The target is the FAD assembly factor SdhE from an Alphaproteobacteria bacterium, possibly a single domain of the full protein. SdhE helps attach the flavin cofactor to succinate dehydrogenase.

Target sequence: MNTAHSEDVESRRKRLRFRSHYRGMKEMDLLMGSFAVSHIDEFGHEQLDFYEALLDADDLDVWSWITGKPAPNDFDTPVLQMIRDFKFYEHNN

The starting design was a 91-residue minibinder: SMTKVERAVALTRSRLRELAKEAGLSDEQMEDFEYKLEIFQKLMLEAAKETDDKDLLFIMMKEFMEFMAKHFGLNKEKVEKYIEEVKKILQ

In silico complex, binder last:
Amino acid sequence: MNTAHSEDVESRRKRLRFRSHYRGMKEMDLLMGSFAVSHIDEFGHEQLDFYEALLDADDLDVWSWITGKPAPNDFDTPVLQMIRDFKFYEHNN
Amino acid sequence: SMTKVERAVALTRSRLRELAKEAGLSDEQMEDFEYKLEIFQKLMLEAAKETDDKDLLFIMMKEFMEFMAKHFGLNKEKVEKYIEEVKKILQ
């Protein structure tokens, strides 16, 4: 956490994109991996802070927040909403 | 020819398989374990084509190994030893 701004943004994007593919449950691995491929290059350090927090959180909790349950304030961010929207968009295709 | 990253990936896969045997994973856990090793290999080799930053590549491998240890209940002391072996290969 405290090393986020000492890591350049491109390296941070690569590292977190890699982490997105092994969250725990297979469905979450596929969703988060696909999301990162599509969107992580748009993120600056602030958005990466929120995204990394989601990657650190419990897989079942994050899944519940994506699929309809309210998220706690610390996780109720535009990045979470982007993931929710991405899941709906992927479903239509 | 085998690169340092290719050697580090091969070592990681071999060592984690040893630990999975020792941990006594179920057939379902073992299927998920092997799936994650395949993703790890594919993505690390792709990353190595995109960057020569050995510190970044090492951190990615270290984080994966730490995840696998926690997720599958692998021997943490041995995982830490193998992380050091990977670091030496990438130097």

The site lay mainly along a target helix bearing Ser11, Lys14, Arg15, Arg17, Phe18 and His21, and continued through the loop of Tyr22, Arg23 and Gly24 to Asp29. The binder faced this mix of basic and aromatic side chains with its second and third helices. All structures and outcomes described here were computed, and none was measured.

## Variant 1: R13K

R13K exchanged one basic residue for another in the binder's first helix, where Arg13 had no steady contact with the target. The prediction was a probable wash. Lysine made no lasting contact either, as might be expected away from the interface, and Arg13 stayed.

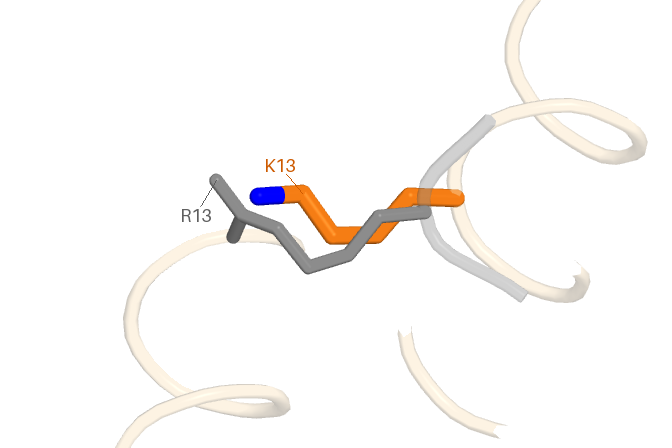
R13K, with the old side chain in gray and the new in orange; target residues, blue in the close-ups, are too distant to appear here. Throughout, dashed lines are the polar contacts of just the one model drawn; the text counts only contacts that most of the models share.

## Variant 2: F67H

Phe67, in the binder's third helix, lay against the target's Tyr22 and Arg23 and was changed to histidine. The predicted outcome for binding was no change.

Histidine preserved that packing and hydrogen-bonded to the backbone of both residues. A flat, polar ring apparently suited this loop too, though its new bonds may only have repaid the cost of shedding water. Phe67 was retained.

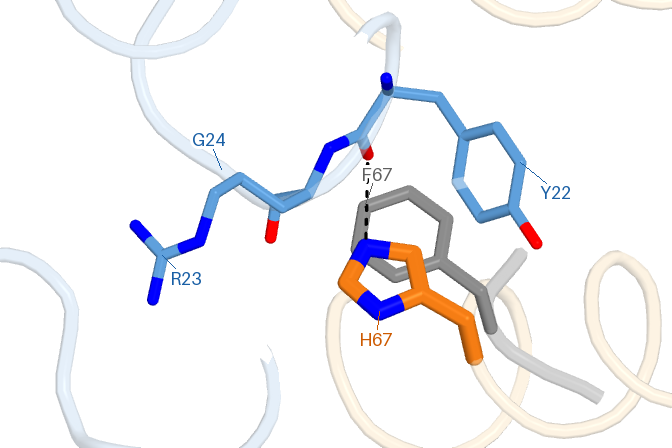
F67H beside the target's Tyr22, Arg23 and Gly24.

## Variant 3: F40W

F40W enlarged a ring in the binder's second helix that rested on the target's Phe18. Versus the best design so far, still the starting one, it was predicted to bind worse.

Tryptophan still met Phe18, but the binder's Leu56 lost the target's Ser11, and its Met60 lost Arg15. The extra bulk may have nudged the third helix off the target. The change was dropped.

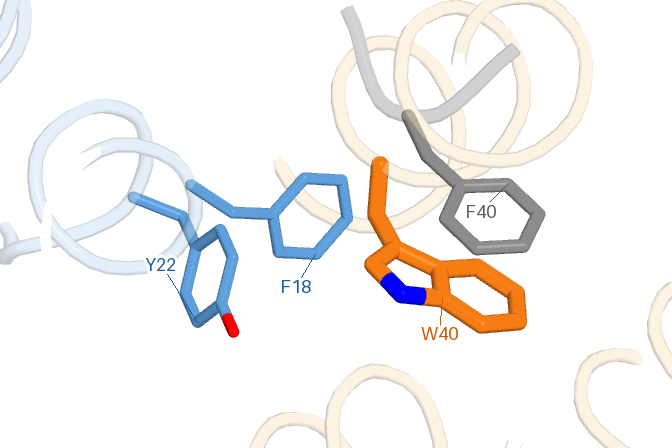
F40W with the target's Phe18 and Tyr22.

## Variant 4: L43F

Leu43, in the binder's second helix, touched the target's Phe18 and His21. The L43F substitution enhanced predicted affinity for the target.

Phenylalanine had the same partners, but probably offered their rings a broader surface. Along the same binder helix, Ile39 reached the target's His21, Thr51 met Lys14, and Glu50 formed a salt bridge with Arg17, suggesting a closer fit overall. This became the best design so far, and later variants were built on it.

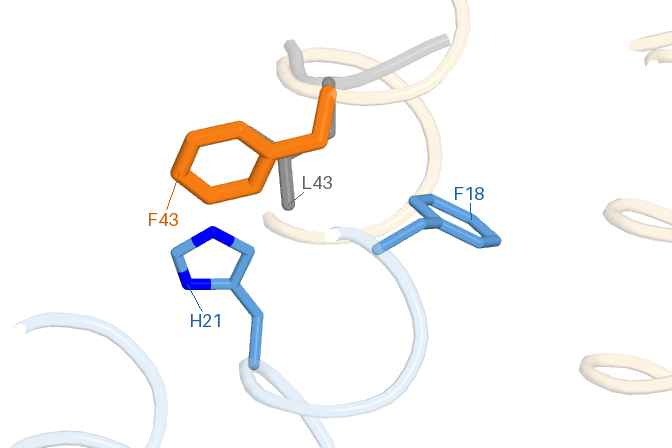
L43F with the target's Phe18 and His21.

## Variant 5: E50D

E50D shortened the second-helix acid that now paired with the target's Arg17. In the model, it was a probable wash.

Aspartate bridged to the target's Lys14 instead, while the binder's Phe64 and His71 lost touch with Phe18 and Gly24, respectively. With several basic target residues nearby, an acid of either length could apparently find a partner. Glu50 stayed.

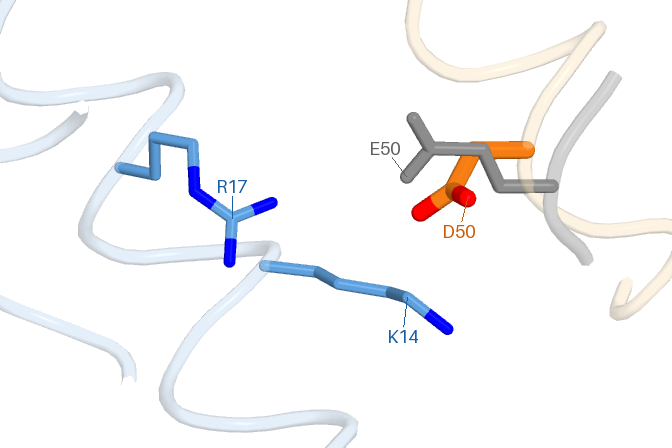
E50D near the target's Lys14 and Arg17.

## Variant 6: F64L

The binder's Phe64, in the third helix, sat against the target's Phe18 and Tyr22 and was changed to leucine. The predicted outcome was a steep decline in binding.

Leucine touched both rings, yet the surroundings shifted. The target's Tyr22 hydrogen-bonded to the binder backbone at Ile39 and Phe40, and the binder's Lys36 no longer packed against Gly24. A smaller, nonaromatic side chain probably supported the target's rings less well. F64L was discarded.

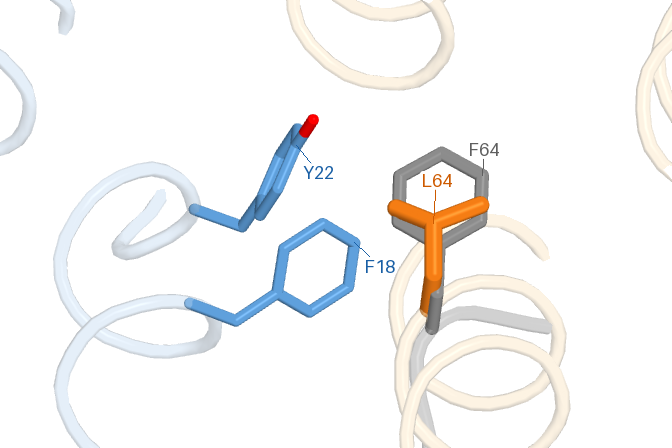
F64L with the target's Phe18 and Tyr22.

## Variant 7: E63D

E63D trimmed a third-helix glutamate that both lay along the target's Arg15 and formed a salt bridge with it. Versus the best design so far, it was expected to bind worse.

Aspartate held the salt bridge but lost the packing, and the binder's Thr51 left the target's Lys14. Charge alone seemed insufficient here, with glutamate's extra methylene probably helping it nestle against the arginine. Glu63 was kept.

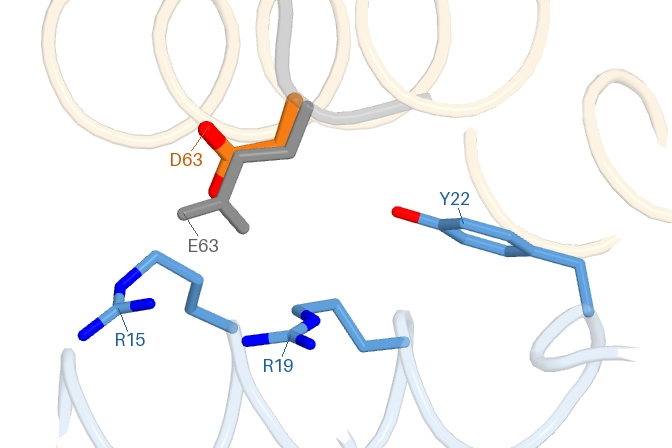
E63D near the target's Arg15, Arg19 and Tyr22.

## Variant 8: F64E

F64E put an acid in place of the binder ring that contacted the target's Phe18 and Tyr22. The substitution sharply reduced predicted affinity.

Glutamate reached both residues, but Tyr22 again bonded to the backbone of the binder's second helix, and the binder's Lys36 lost its hold on Gly24. As with leucine, the missing ring was the likely problem, perhaps compounded by a partly buried charge. The change was not adopted.

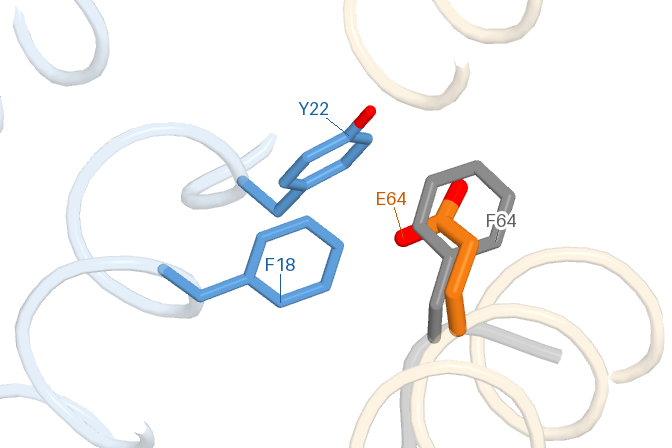
F64E with the target's Phe18 and Tyr22.

## Variant 9: F67L

In the best design so far, the binder's Phe67 covered the target's Tyr22, Arg23 and Gly24. Replacing it with leucine gave a large predicted impairment.

Leucine reached only Tyr22, and the binder's Phe64 and His71 lost Phe18 and Gly24, respectively. Since histidine had been tolerated, a flat ring spanning the loop appeared to matter more than hydrophobicity. Phe67 remained.

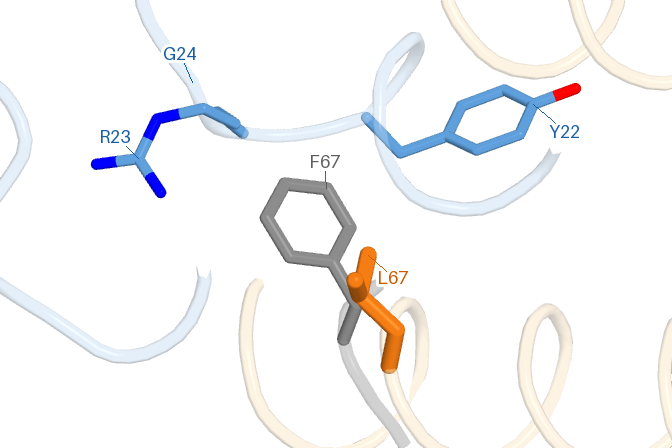
F67L beside the target's Tyr22, Arg23 and Gly24.

## Variant 10: M60F

Met60, in the binder's third helix, packed against the target's Arg15 and Phe18 and was changed to phenylalanine. The computed outcome for binding was a large decline.

The ring kept those partners and added Lys14. Farther away, however, the binder's Tyr35 lost the target's Lys26, and its Lys36 lost Gly24. A rigid ring may have tilted the binder where flexible methionine could mold itself to the surface. M60F was set aside.

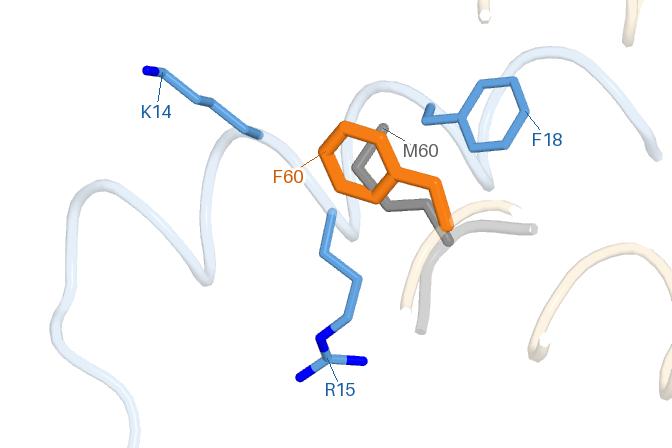
M60F with the target's Lys14, Arg15 and Phe18.

## Variant 11: M60E

M60E placed a negative charge where the binder's methionine met the target's Arg15 and Phe18. Versus the best design so far, it was predicted to bind far worse.

The complex could not be modelled with confidence, so no new contacts could be read. Despite the nearby arginine, this position seemed to need a side chain that was both nonpolar and pliable. Met60 stayed.

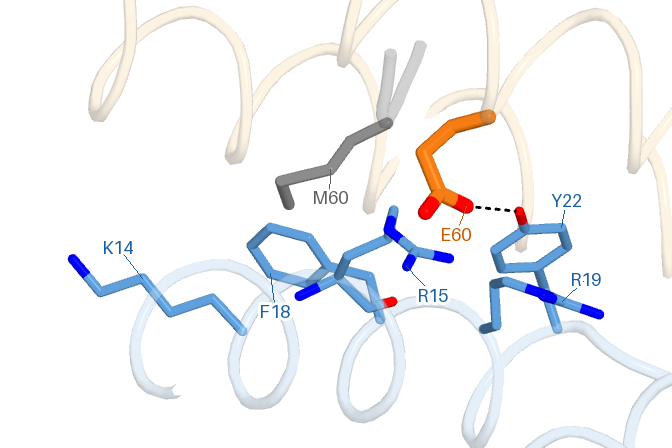
M60E near the target's Lys14, Arg15, Phe18, Arg19 and Tyr22.

## Variant 12: F64M

F64M offered the target's Phe18 and Tyr22 a flexible, nonpolar chain in place of the binder's ring. The substitution greatly reduced modelled affinity.

Methionine touched both, and Tyr22 once more bonded to the binder backbone at Phe40. Leucine, glutamate and methionine had all kept the same neighbors and fared much worse, which pointed to the size and flat shape of phenylalanine. Phe64 was retained.

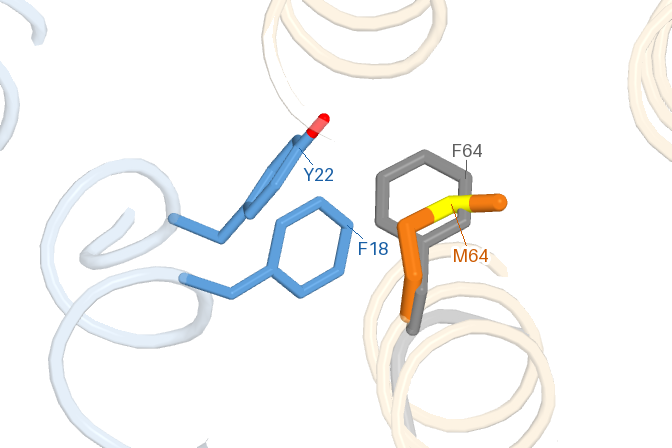
F64M with the target's Phe18 and Tyr22.

## Variant 13: N75D

N75D added a charge to a binder loop, at an asparagine with no steady target contact. Its predicted effect was probably neutral.

Aspartate likewise found no partner, presumably being too far away. The binder's Phe64 lost contact with the target's Phe18 at no evident cost, a caution against reading much into any one contact. Asn75 stayed.

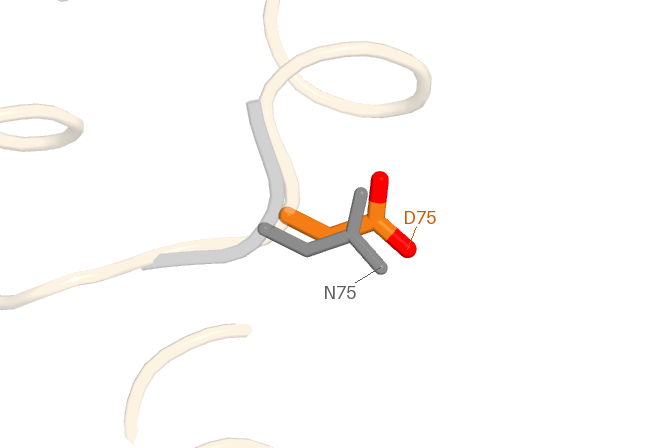
N75D, with no target residue near enough to be drawn.

## Variant 14: E63Y

The binder's Glu63, which packed and paired with the target's Arg15, was changed to tyrosine. The predicted outcome for binding was a severe decline.

No reliable arrangement of the complex emerged. Tyrosine removed the charge and added bulk, and either could have been responsible. Taken with the aspartate result, this suggested that Arg15 was best matched by an acid of glutamate's length. E63Y was dropped.

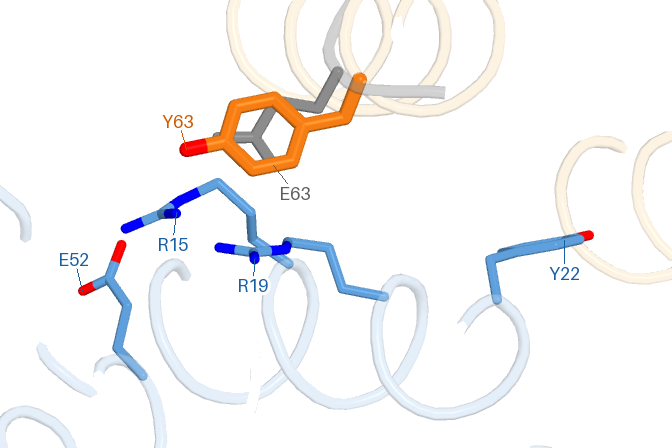
E63Y near the target's Arg15, Arg19, Tyr22 and Glu52.

## Variant 15: Y35R

Y35R replaced a tyrosine in the binder's second helix that leaned on the target's Lys26. Versus the best design so far, it was predicted to bind better.

Arginine made no steady target contact. The binder's Lys36 moved from the target's Gly24 to pack on Tyr22 and hydrogen-bond to the Arg23 backbone, while its Met44 left Phe18 and its Asp32 came close to the like-charged Asp29. These contacts did not clearly explain the gain, though a positive charge near that acidic pair may have helped. Y35R was carried forward alongside L43F.

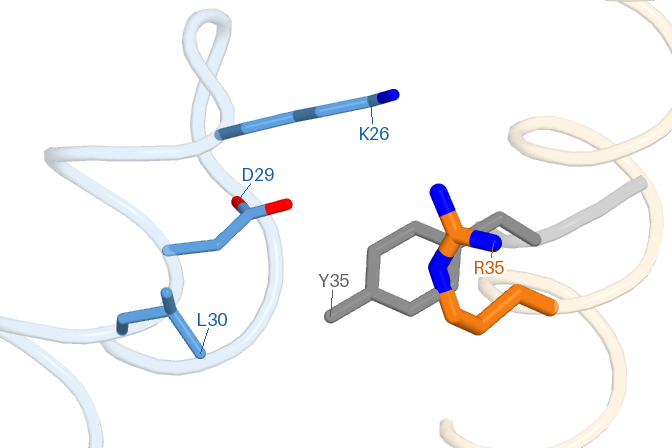
Y35R near the target's Lys26, Asp29 and Leu30.

## Variant 16: E28H

Glu28, in the binder's second helix, had no lasting contact with the target. The E28H substitution was neutral with respect to predicted affinity. Histidine did not engage the target either, so the position probably lay outside the working interface, and Glu28 was kept.

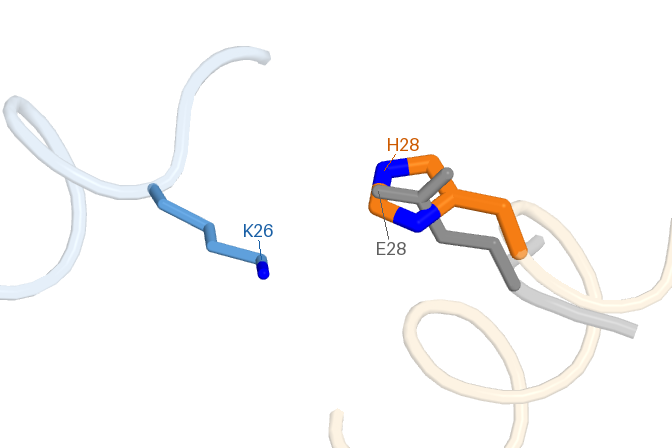
E28H near the target's Lys26.

## Variant 17: A47V

A47V enlarged a second-helix alanine that only grazed the target's Lys14. The calculation indicated a probable wash.

Valine also just brushed Lys14. The binder's Phe43 gained packing with the target's Arg17, as did its Glu50 with Lys14, and its Glu63 moved away from the target's Glu52, all without net benefit. There seemed to be room for valine but little for it to grip. Ala47 stayed.

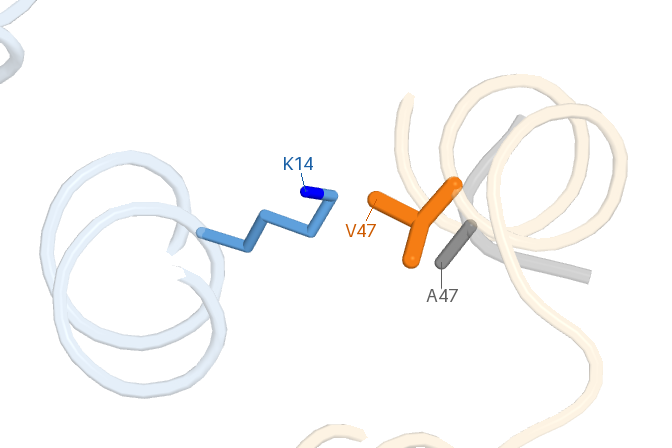
A47V beside the target's Lys14.

## Variant 18: F43P

The binder's Phe43, lying against the target's Phe18 and His21, was changed to proline. The expected outcome for binding was a decline.

Proline kept Phe18 but lost His21, and the binder's Lys36 and Phe64 lost packing with Tyr22 and Phe18, respectively. Its short reach, and its tendency to distort a helix, were plausible causes. As with the original leucine, less surface here appeared to mean a poorer fit. Phe43 was retained.

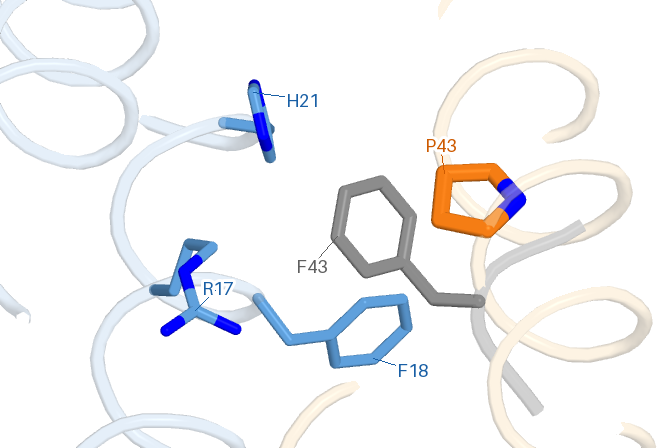
F43P with the target's Arg17, Phe18 and His21.

## The final design

The best design overall carried Y35R and L43F. It was predicted to bind far better than the starting design, with a confidently modelled interface.

Final sequence: SMTKVERAVALTRSRLRELAKEAGLSDEQMEDFERKLEIFQKFMLEAAKETDDKDLLFIMMKEFMEFMAKHFGLNKEKVEKYIEEVKKILQ

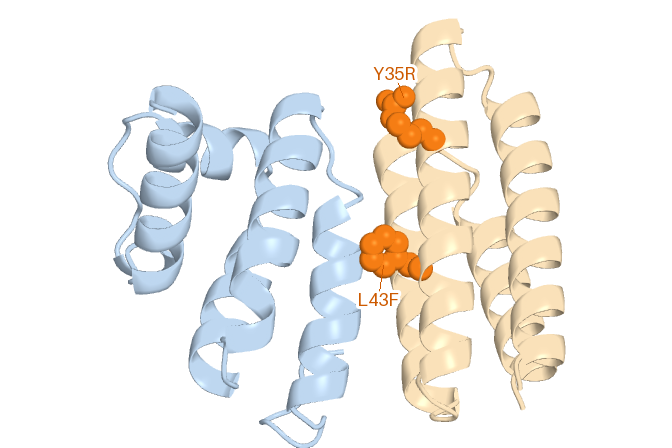
The final complex, with the target in pale blue, the binder in pale orange and the side chains changed by Y35R and L43F as orange spheres.

## What the target wants from a binder

The predictions favored a nonpolar cluster around the target's Phe18, His21 and Tyr22, supplied by binder positions 39, 40, 43, 60 and 64. Phenylalanine was the best residue tried at 40, 43 and 64, and flexible methionine at 60. Position 67 called for a flat ring, phenylalanine or histidine, over the target's Tyr22 and Arg23.

Around that core, the models favored glutamate at binder position 63 for the target's Arg15 and accepted either acid at 50 for Lys14 or Arg17. The binder's Lys36 paired with the target's Asp29, though it was never varied. Arginine was preferred to tyrosine at 35 for uncertain reasons, and the changes tried at 13, 28, 47 and 75 made little difference.

The predictions argued against larger or stiffer side chains at 40 and 60, acids at 60 and 64, loss of the ring at 64 or 67, proline at 43, and a shorter acid or bulky aromatic at 63. Keeping or adding contacts did not by itself improve predicted binding, which seemed to depend more on how well each side chain's shape fitted its place.